# A minibinder at the surface of phosphoribosylglycinamide formyltransferase

The target was phosphoribosylglycinamide formyltransferase from an unclassified Helicobacter, possibly a single domain of it: MKIINLAILFSGNGGNLENIYKKLNSKEFGDIKINFPIAISSKYGAFGITRCSNIGLNCKILDYKENKINYDEKLINILKSYNIDLVILAGFMRILGDSFCSRFKALNIHPSILPLFKGANAIKESYESYMKIAGVSVHYVSNELDSGELIMQDIIYKIDGESLESFEDRIHALEYEIYPKAILKALNCKI

The starting design was a minibinder of 65 residues: MSEEETLEHAERTFKAQKEALATGADAEEIKEIFADNDVDFDEYMDEDDAEQYTPEQFVENEYYS

The predicted pose of the binder on its target:
């Protein structure tokens, strides 16, 4: 039995964080067991901190505003102490530089069908486009925004007259289904 | 801040985000909503964030993160 240690990095409300933890933590997949020794928030006010407390996930805060100087180095030092095998970005809103990316393999989820609609406005751009489908992409983090190797993608069909709020909810529901599966795929787990 | 104060701050921030999204608040209205919930908007969204996001985008991205 091999223990695989995952860390979750987040900046916000932690919807994907909670979903991933509940579905994967302390579970066995073939001959591996997945543990989450740590989650790290880049912001004091992130509701994901409250989620961590509620679900029993160890959470540290490395606030970006207070730690701008050498932020990546401080983050690396924390993660090294937990023997992290893979880093999961779950709404992490800070850009990680080359030193982090050379030390850790990391996954990210983006709420579009990459390479379409890269950047911060992907859900709204997908919604307002004339395309008939939208979706989500899980990829390895690279030194370029939303450009790493794709692991998994999935789609929804757009609904005529649907509100933006309803569309966003369906995109996030799809994220909740795909992200745990993509993590397992990245770990070469058979489900 | 103590653990309790950190959690209380996160709760107030979450309430402000929900209210802002539910009302379709613009940048000025967002600041008022955050102040009404005892959350300092400039601590929530700093100058580095403002280089990448509008207040409306930032609240939305944080809420759904």
């Amino acid at each position: 039995m091999k223990i695989i240690n995952l860390a979750i990095l987040f900046s916000g409300n932690g919807g994907n964080l909670e979903n991933i933890y509940k579905k994967l933590n302390s579970k066995e997949f073939g001959d591996i067991k997945i543990n989450f020794p740590i989650a790290i928030s880049s912001k004091y006010g992130a509701f994901g901190i409250t989620r961590c407390s509620n679900i029993g996930l160890n959470c540290k805060i490395l606030d970006y505003k207070e730690n701008k100087i050498n932020y990546d180095e401080k983050l690396i030092n924390i993660l090294k102490s937990y023997n992290i095998d893979l880093v999961i970005l779950a709404g992490f809103m800070r850009i990680l530089g080359d030193s982090f990316c050379s030390r850790f393999k990391a996954l990210n989820i983006h709420p579009s069908i990459l390479p379409l609609f890269k950047g911060a406005n992907a859900i709204k751009e997908s919604y307002e486009s004339y395309m008939k489908i939208a979706g989500v992409s899980v990829h390895y983090v690279s030194n370029e925004l939303d450009s790493g190797e794709l692991i998994m993608q999935d789609i929804i069909y757009k609904i005529d007259g649907e509100s933006l709020e309803s569309f966003e909810d369906r995109i996030h529901a799809l994220e909740y289904e795909i992200y745990p599966k993509a993590i397992l795929k990245a770990l070469n787990c058979k489900i | 801040m103590s653990e309790e104060e950190t959690l209380e701050h996160a709760e107030r921030t979450f309430k402000a985000q929900k209210e802002a999204l539910a009302t379709g608040a613009d940048a000025e209205e967002i600041k008022e909503i955050f102040a009404d919930n005892d959350v300092d908007f400039d601590e929530y969204m700093d100058e580095d964030d403002a280089e990448q996001y509008t207040p409306e985008q930032f609240v939305e991205n944080e809420y759904y993160s």

The binder's N-terminal helix lay against target N13, F47, I49 and T50. Its acidic central stretch faced target K43, K65, K68 and R94, and its C-terminal helix ran past target M93 and A120 toward E168 and H172. All structures and effects on binding described here were computed, not measured. Each trial was compared with the parent sequence, the best design up to that point.

## The N-terminal helix

Trial 1 changed H to L at position 9, and predicted affinity increased. The histidine had only grazed target Y44 and G45, whereas leucine packed against both. A nonpolar side chain probably suited the aromatic ring and the backbone exposed by glycine. Elsewhere, binder E43 gained a salt bridge to target K65, and binder L7 left target S53. L9 entered the parent sequence.

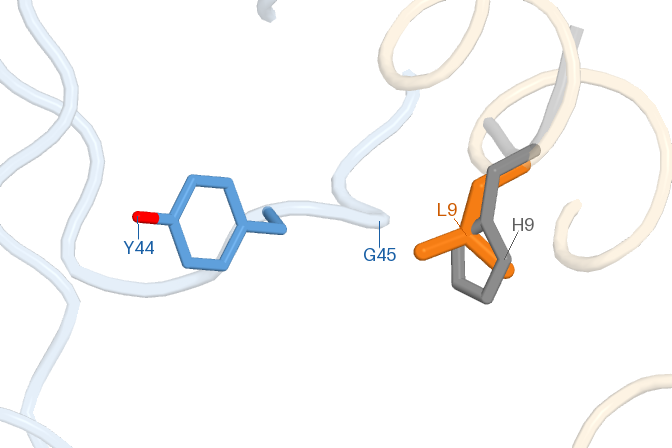
H to L at position 9 beside target Y44 and G45, with the old side chain in gray, the new one in orange and target residues in blue. These views use one predicted model apiece and draw its polar contacts as dashes; the text follows the consensus of the predictions, so the two can differ.

Trial 2, M to Q at position 1, left predicted affinity about the same. Methionine had rested on target Y44, while glutamine found no stable partner. That contact, at the very end of the chain, apparently contributed little. M1 was retained.

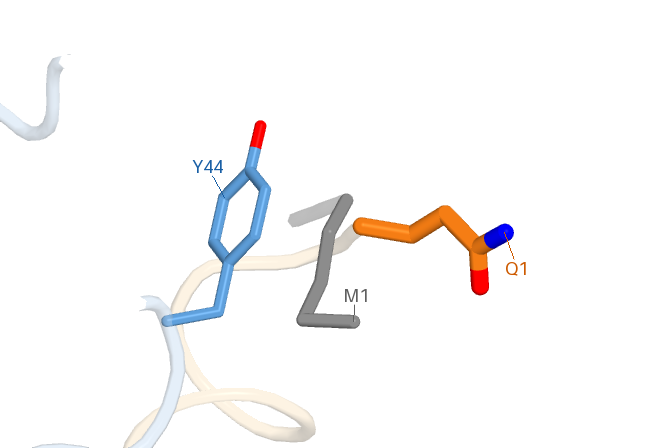
M to Q at position 1, with target Y44.

In trial 3, F to Q at position 14 increased predicted affinity. Both residues packed against target N13 and F47, so the local contacts did not explain the gain, although an amide may be a better neighbor for asparagine than a phenyl ring is. Binder S65 also gained a hydrogen bond to the backbone of target N13, while binder D46 lost a salt bridge to target R94. Q14 was carried forward.

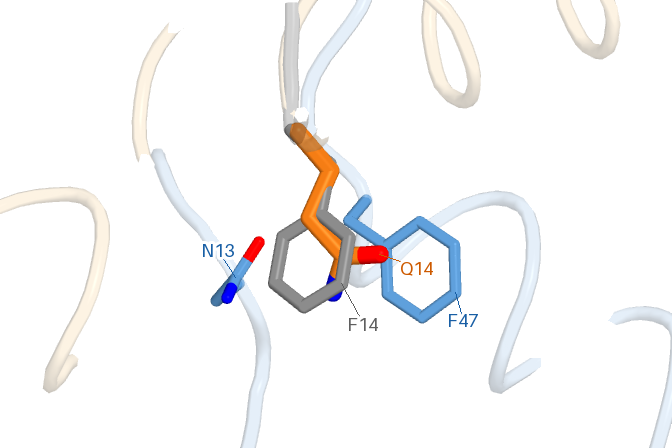
F to Q at position 14, with target N13 and F47.

## The central loop and the helices on either side

Trial 4 changed E to S at position 43, with no appreciable effect on predicted affinity. The salt bridge to target K65 gave way to a glancing contact. Ion pairs exposed to water often yield little net energy, which may have been the case here. The parent sequence kept E43.

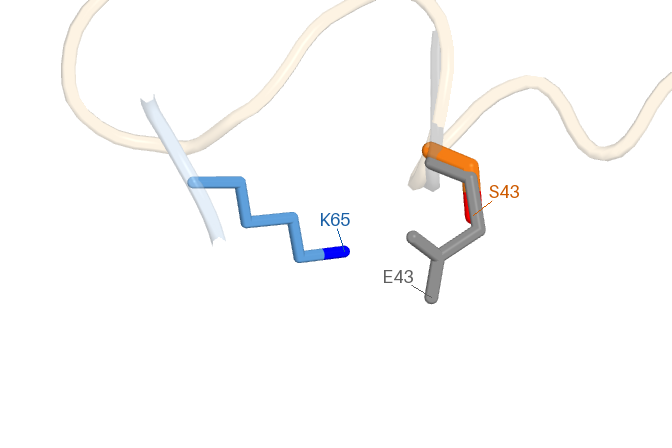
E to S at position 43, with target K65.

With E to Y at position 60, in trial 5, predicted affinity again held level. Glutamate had sat close to the like charge of target E168; tyrosine packed against that residue and hydrogen-bonded to it. Meanwhile binder D42 lost a backbone hydrogen bond to target K65. The more complementary local chemistry brought no net gain, and the mutation was not adopted.

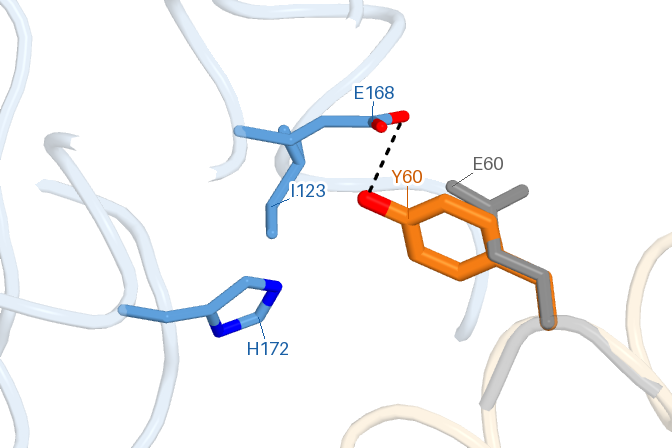
E to Y at position 60, with target I123, E168 and H172.

Trial 6 replaced Q with A at position 14, and predicted affinity decreased. Alanine still touched target F47 but no longer reached target N13, and binder E62 stopped packing on target K43. A methyl group was probably too small to fill this space, so Q14 stayed.

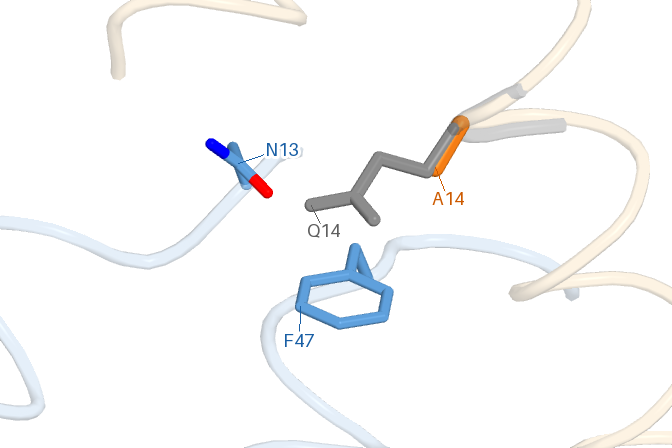
Q to A at position 14, with target N13 and F47.

In trial 7, E to M at position 43 made little difference to predicted affinity. Methionine packed on target K65 in place of the salt bridge, and binder D46 regained its pairing with target R94. Acidic, small polar and nonpolar residues had now fared alike, suggesting a permissive position. E43 remained.

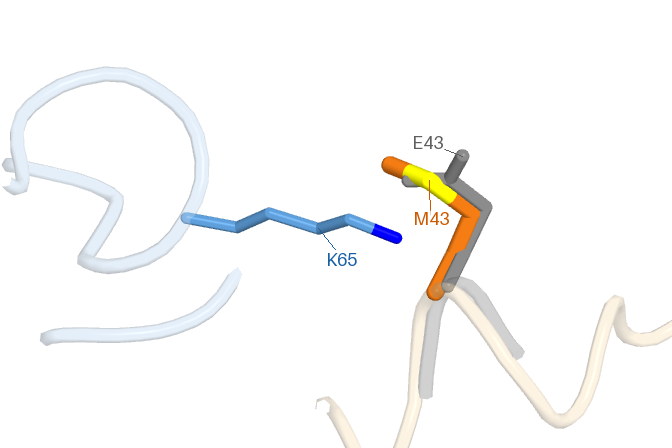
E to M at position 43, with target K65.

Trial 8, F to Y at position 58, was also neutral for predicted affinity. The ring still packed on target M93, but its packing on target K43 became a hydrogen bond. New polar contacts appeared at binder Q17, D46 and D48, while binder D49 lost its salt bridge to target K43. These exchanges may have canceled out, and F58 was kept.

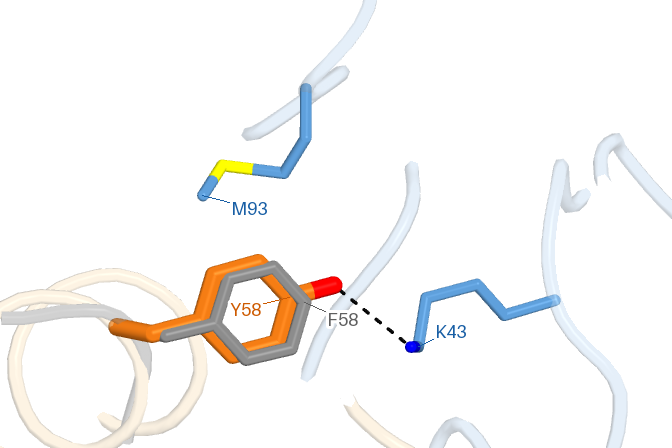
F to Y at position 58, with target K43 and M93.

## Around the target's glycine-containing loops and K65

Trial 9 introduced T to H at position 13, and predicted affinity scarcely moved. Threonine had only brushed target G45; histidine packed on it and hydrogen-bonded to its backbone. Binder A10 and E60 gained packing too, but binder D42 and S65 lost hydrogen bonds, perhaps offsetting the benefit. The mutation was set aside.

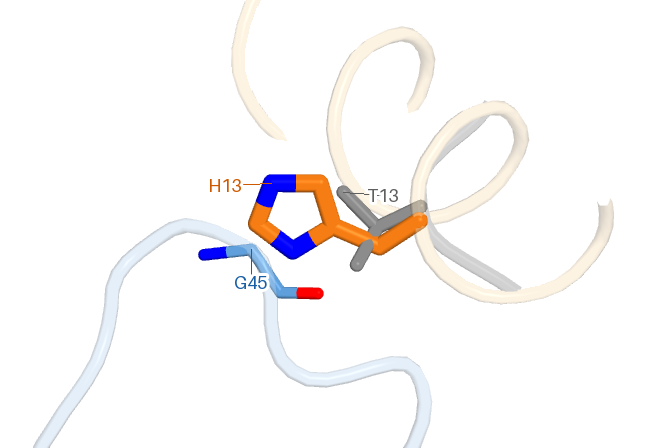
T to H at position 13, with target G45.

In trial 10, E to D at position 11 left predicted affinity essentially unchanged. Both acids made only marginal contact with target F47 and T50, so shortening the side chain presumably had little to disturb. A hydrogen bond appearing between binder Q14 and target N13 brought no overall gain. E11 stayed.

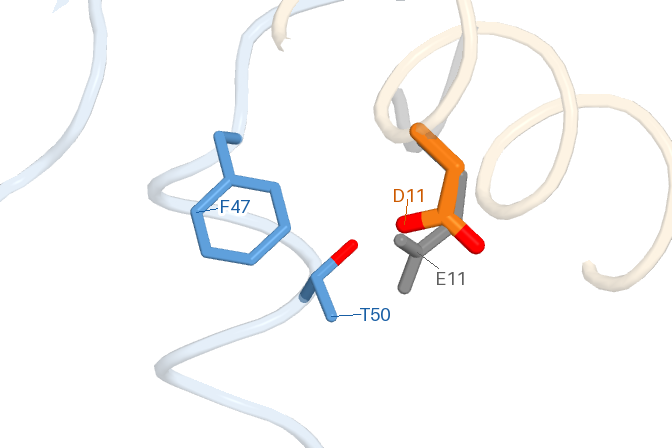
E to D at position 11, with target F47 and T50.

Trial 11 changed E to A at position 62, and predicted affinity increased. Glutamate had packed on target G12, K43 and M93. Alanine gave up that packing but preserved the backbone-to-backbone hydrogen bond with target N13. Burying a carboxylate without a salt bridge is costly, and relief from that cost may have outweighed the lost contacts. Binder Q14 also hydrogen-bonded to target N13, and binder Q52 packed on target I95. A62 joined the parent sequence.

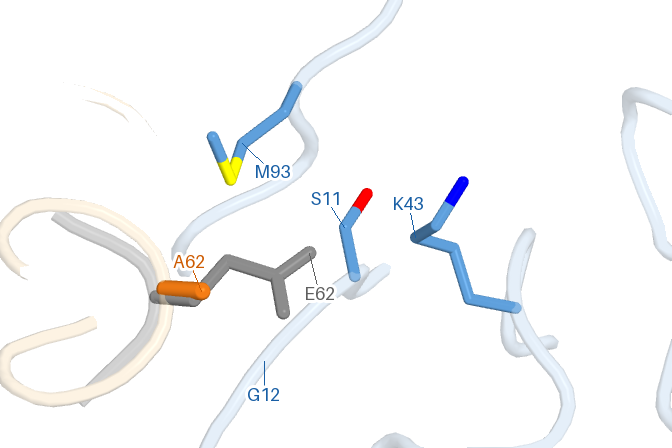
E to A at position 62, with target S11, G12, K43 and M93.

After Q to E at position 14, in trial 12, predicted affinity was much as before. Glutamate kept the packing on target F47 but lost the hydrogen bond to target N13, against which binder Y63 now packed. The bond therefore seemed dispensable when a polar side chain of similar size occupied the position. Q14 was retained.

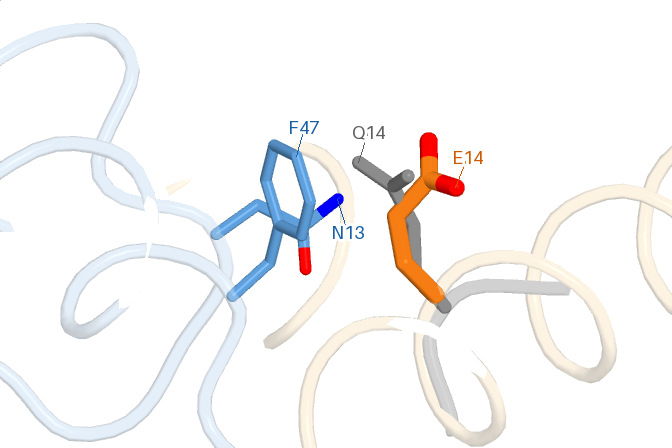
Q to E at position 14, with target N13 and F47.

Trial 13, D to E at position 42, produced no clear shift in predicted affinity. Either residue made only slight contact with target K65, and the longer side chain gained nothing while carrying the same charge. The parent sequence was unchanged.

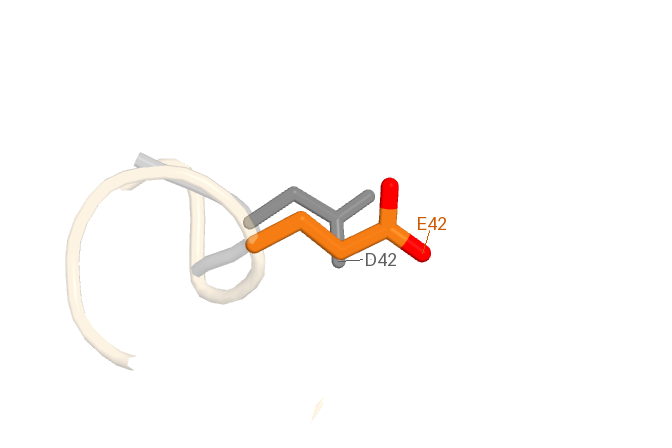
D to E at position 42, with no target residue near enough to be drawn.

## The surfaces at target E168, N13 and M93

Trial 14 combined L to K at position 21 with E to Y at position 60, and predicted affinity increased. Leucine had made no lasting target contact, whereas lysine formed a salt bridge with target E168. Tyrosine removed the like charge near E168, hydrogen-bonded to it, and packed on both it and target I123. Binder Y64 shifted from target E168 onto P111 and I123, and its backbone hydrogen-bonded to target H172, while binder S65 lost contacts with target G14 and G91.

Y60 alone had been neutral in an earlier parent sequence, and K21 was never tried alone, so the gain could not be assigned to either. Both mutations were carried forward.

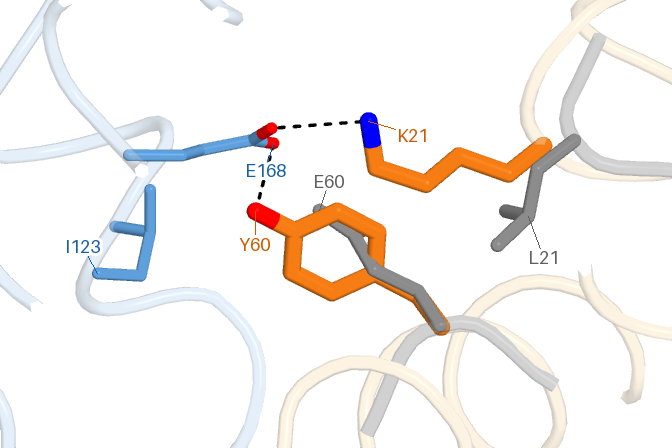
L to K at position 21 and E to Y at position 60, with target I123 and E168.

In trial 15, Q to H at position 14 left predicted affinity about level. Like glutamate, histidine packed on target F47 without the hydrogen bond to target N13. This again suggested that size and polarity mattered more than that particular bond. Q14 remained.

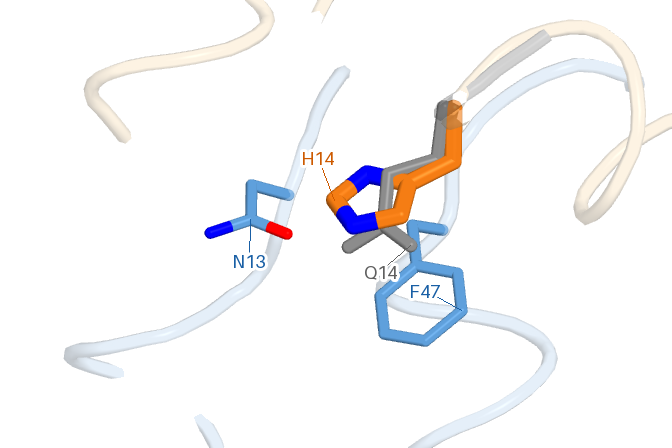
Q to H at position 14, with target N13 and F47.

Trial 16 changed Y to K at position 60, and predicted affinity decreased sharply. Lysine packed on target E168 and formed a salt bridge with it, but lost the packing on target I123. Binder Y64 left target P111 and returned to E168, and binder Y44 and D46 lost packing on target K43 and K65, respectively. Since glutamate had been tolerated earlier, the missing ring was probably not the whole explanation; a second positive charge near binder K21 may have unsettled the region. Y60 was kept.

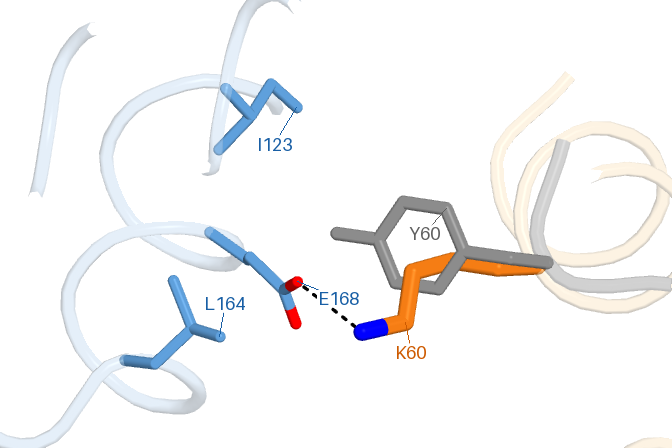
Y to K at position 60, with target I123, L164 and E168.

With F to W at position 58, in trial 17, predicted affinity decreased. Tryptophan packed on target K43 and M93 just as phenylalanine had. Binder E47 and S65 gained contacts, while binder Y44 lost its packing on target K43. These changes gave no clear explanation, though the larger indole may have crowded a site that accepted both phenylalanine and tyrosine. F58 stayed.

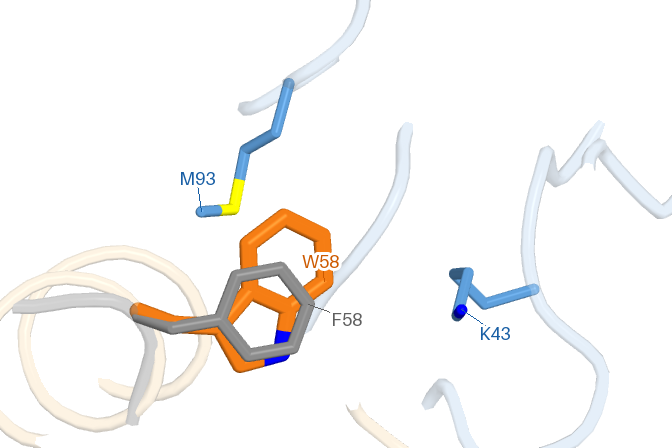
F to W at position 58, with target K43 and M93.

## The interface as a whole

The best design came from trial 14 and carried L9, Q14, K21, Y60 and A62. Its predicted affinity was far higher than that of the starting design, and its interface was modelled with confidence.

Its sequence was: MSEEETLELAERTQKAQKEAKATGADAEEIKEIFADNDVDFDEYMDEDDAEQYTPEQFVYNAYYS

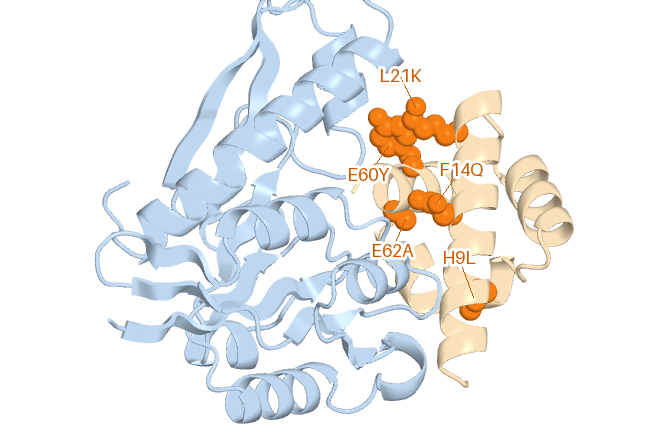
The final complex, with the target in pale blue, the binder in pale orange and the side chains that differ from the start as orange spheres.

Along the binder's N-terminal helix, the predictions favored leucine at position 9 against target Y44 and G45, and a medium-sized polar residue at position 14 beside target N13 and F47. At the other end, they favored a single aromatic ring at position 58 on target M93, and alanine over glutamate at position 62, where the backbone bonded to target N13. Around target E168 and I123, they favored lysine at position 21 together with tyrosine at position 60.

Binder D46, D48 and D49 paired with the target's basic patch, while binder Y53, N61 and Y64 packed on its M93, A120 and H172 surface, although none of these positions was mutated. Binder positions 1, 11, 13, 42 and 43 tolerated the substitutions tried. The predictions argued against phenylalanine or alanine at position 14, tryptophan at position 58, and lysine at position 60 alongside K21, and they showed that an added hydrogen bond or salt bridge did not by itself make a better design.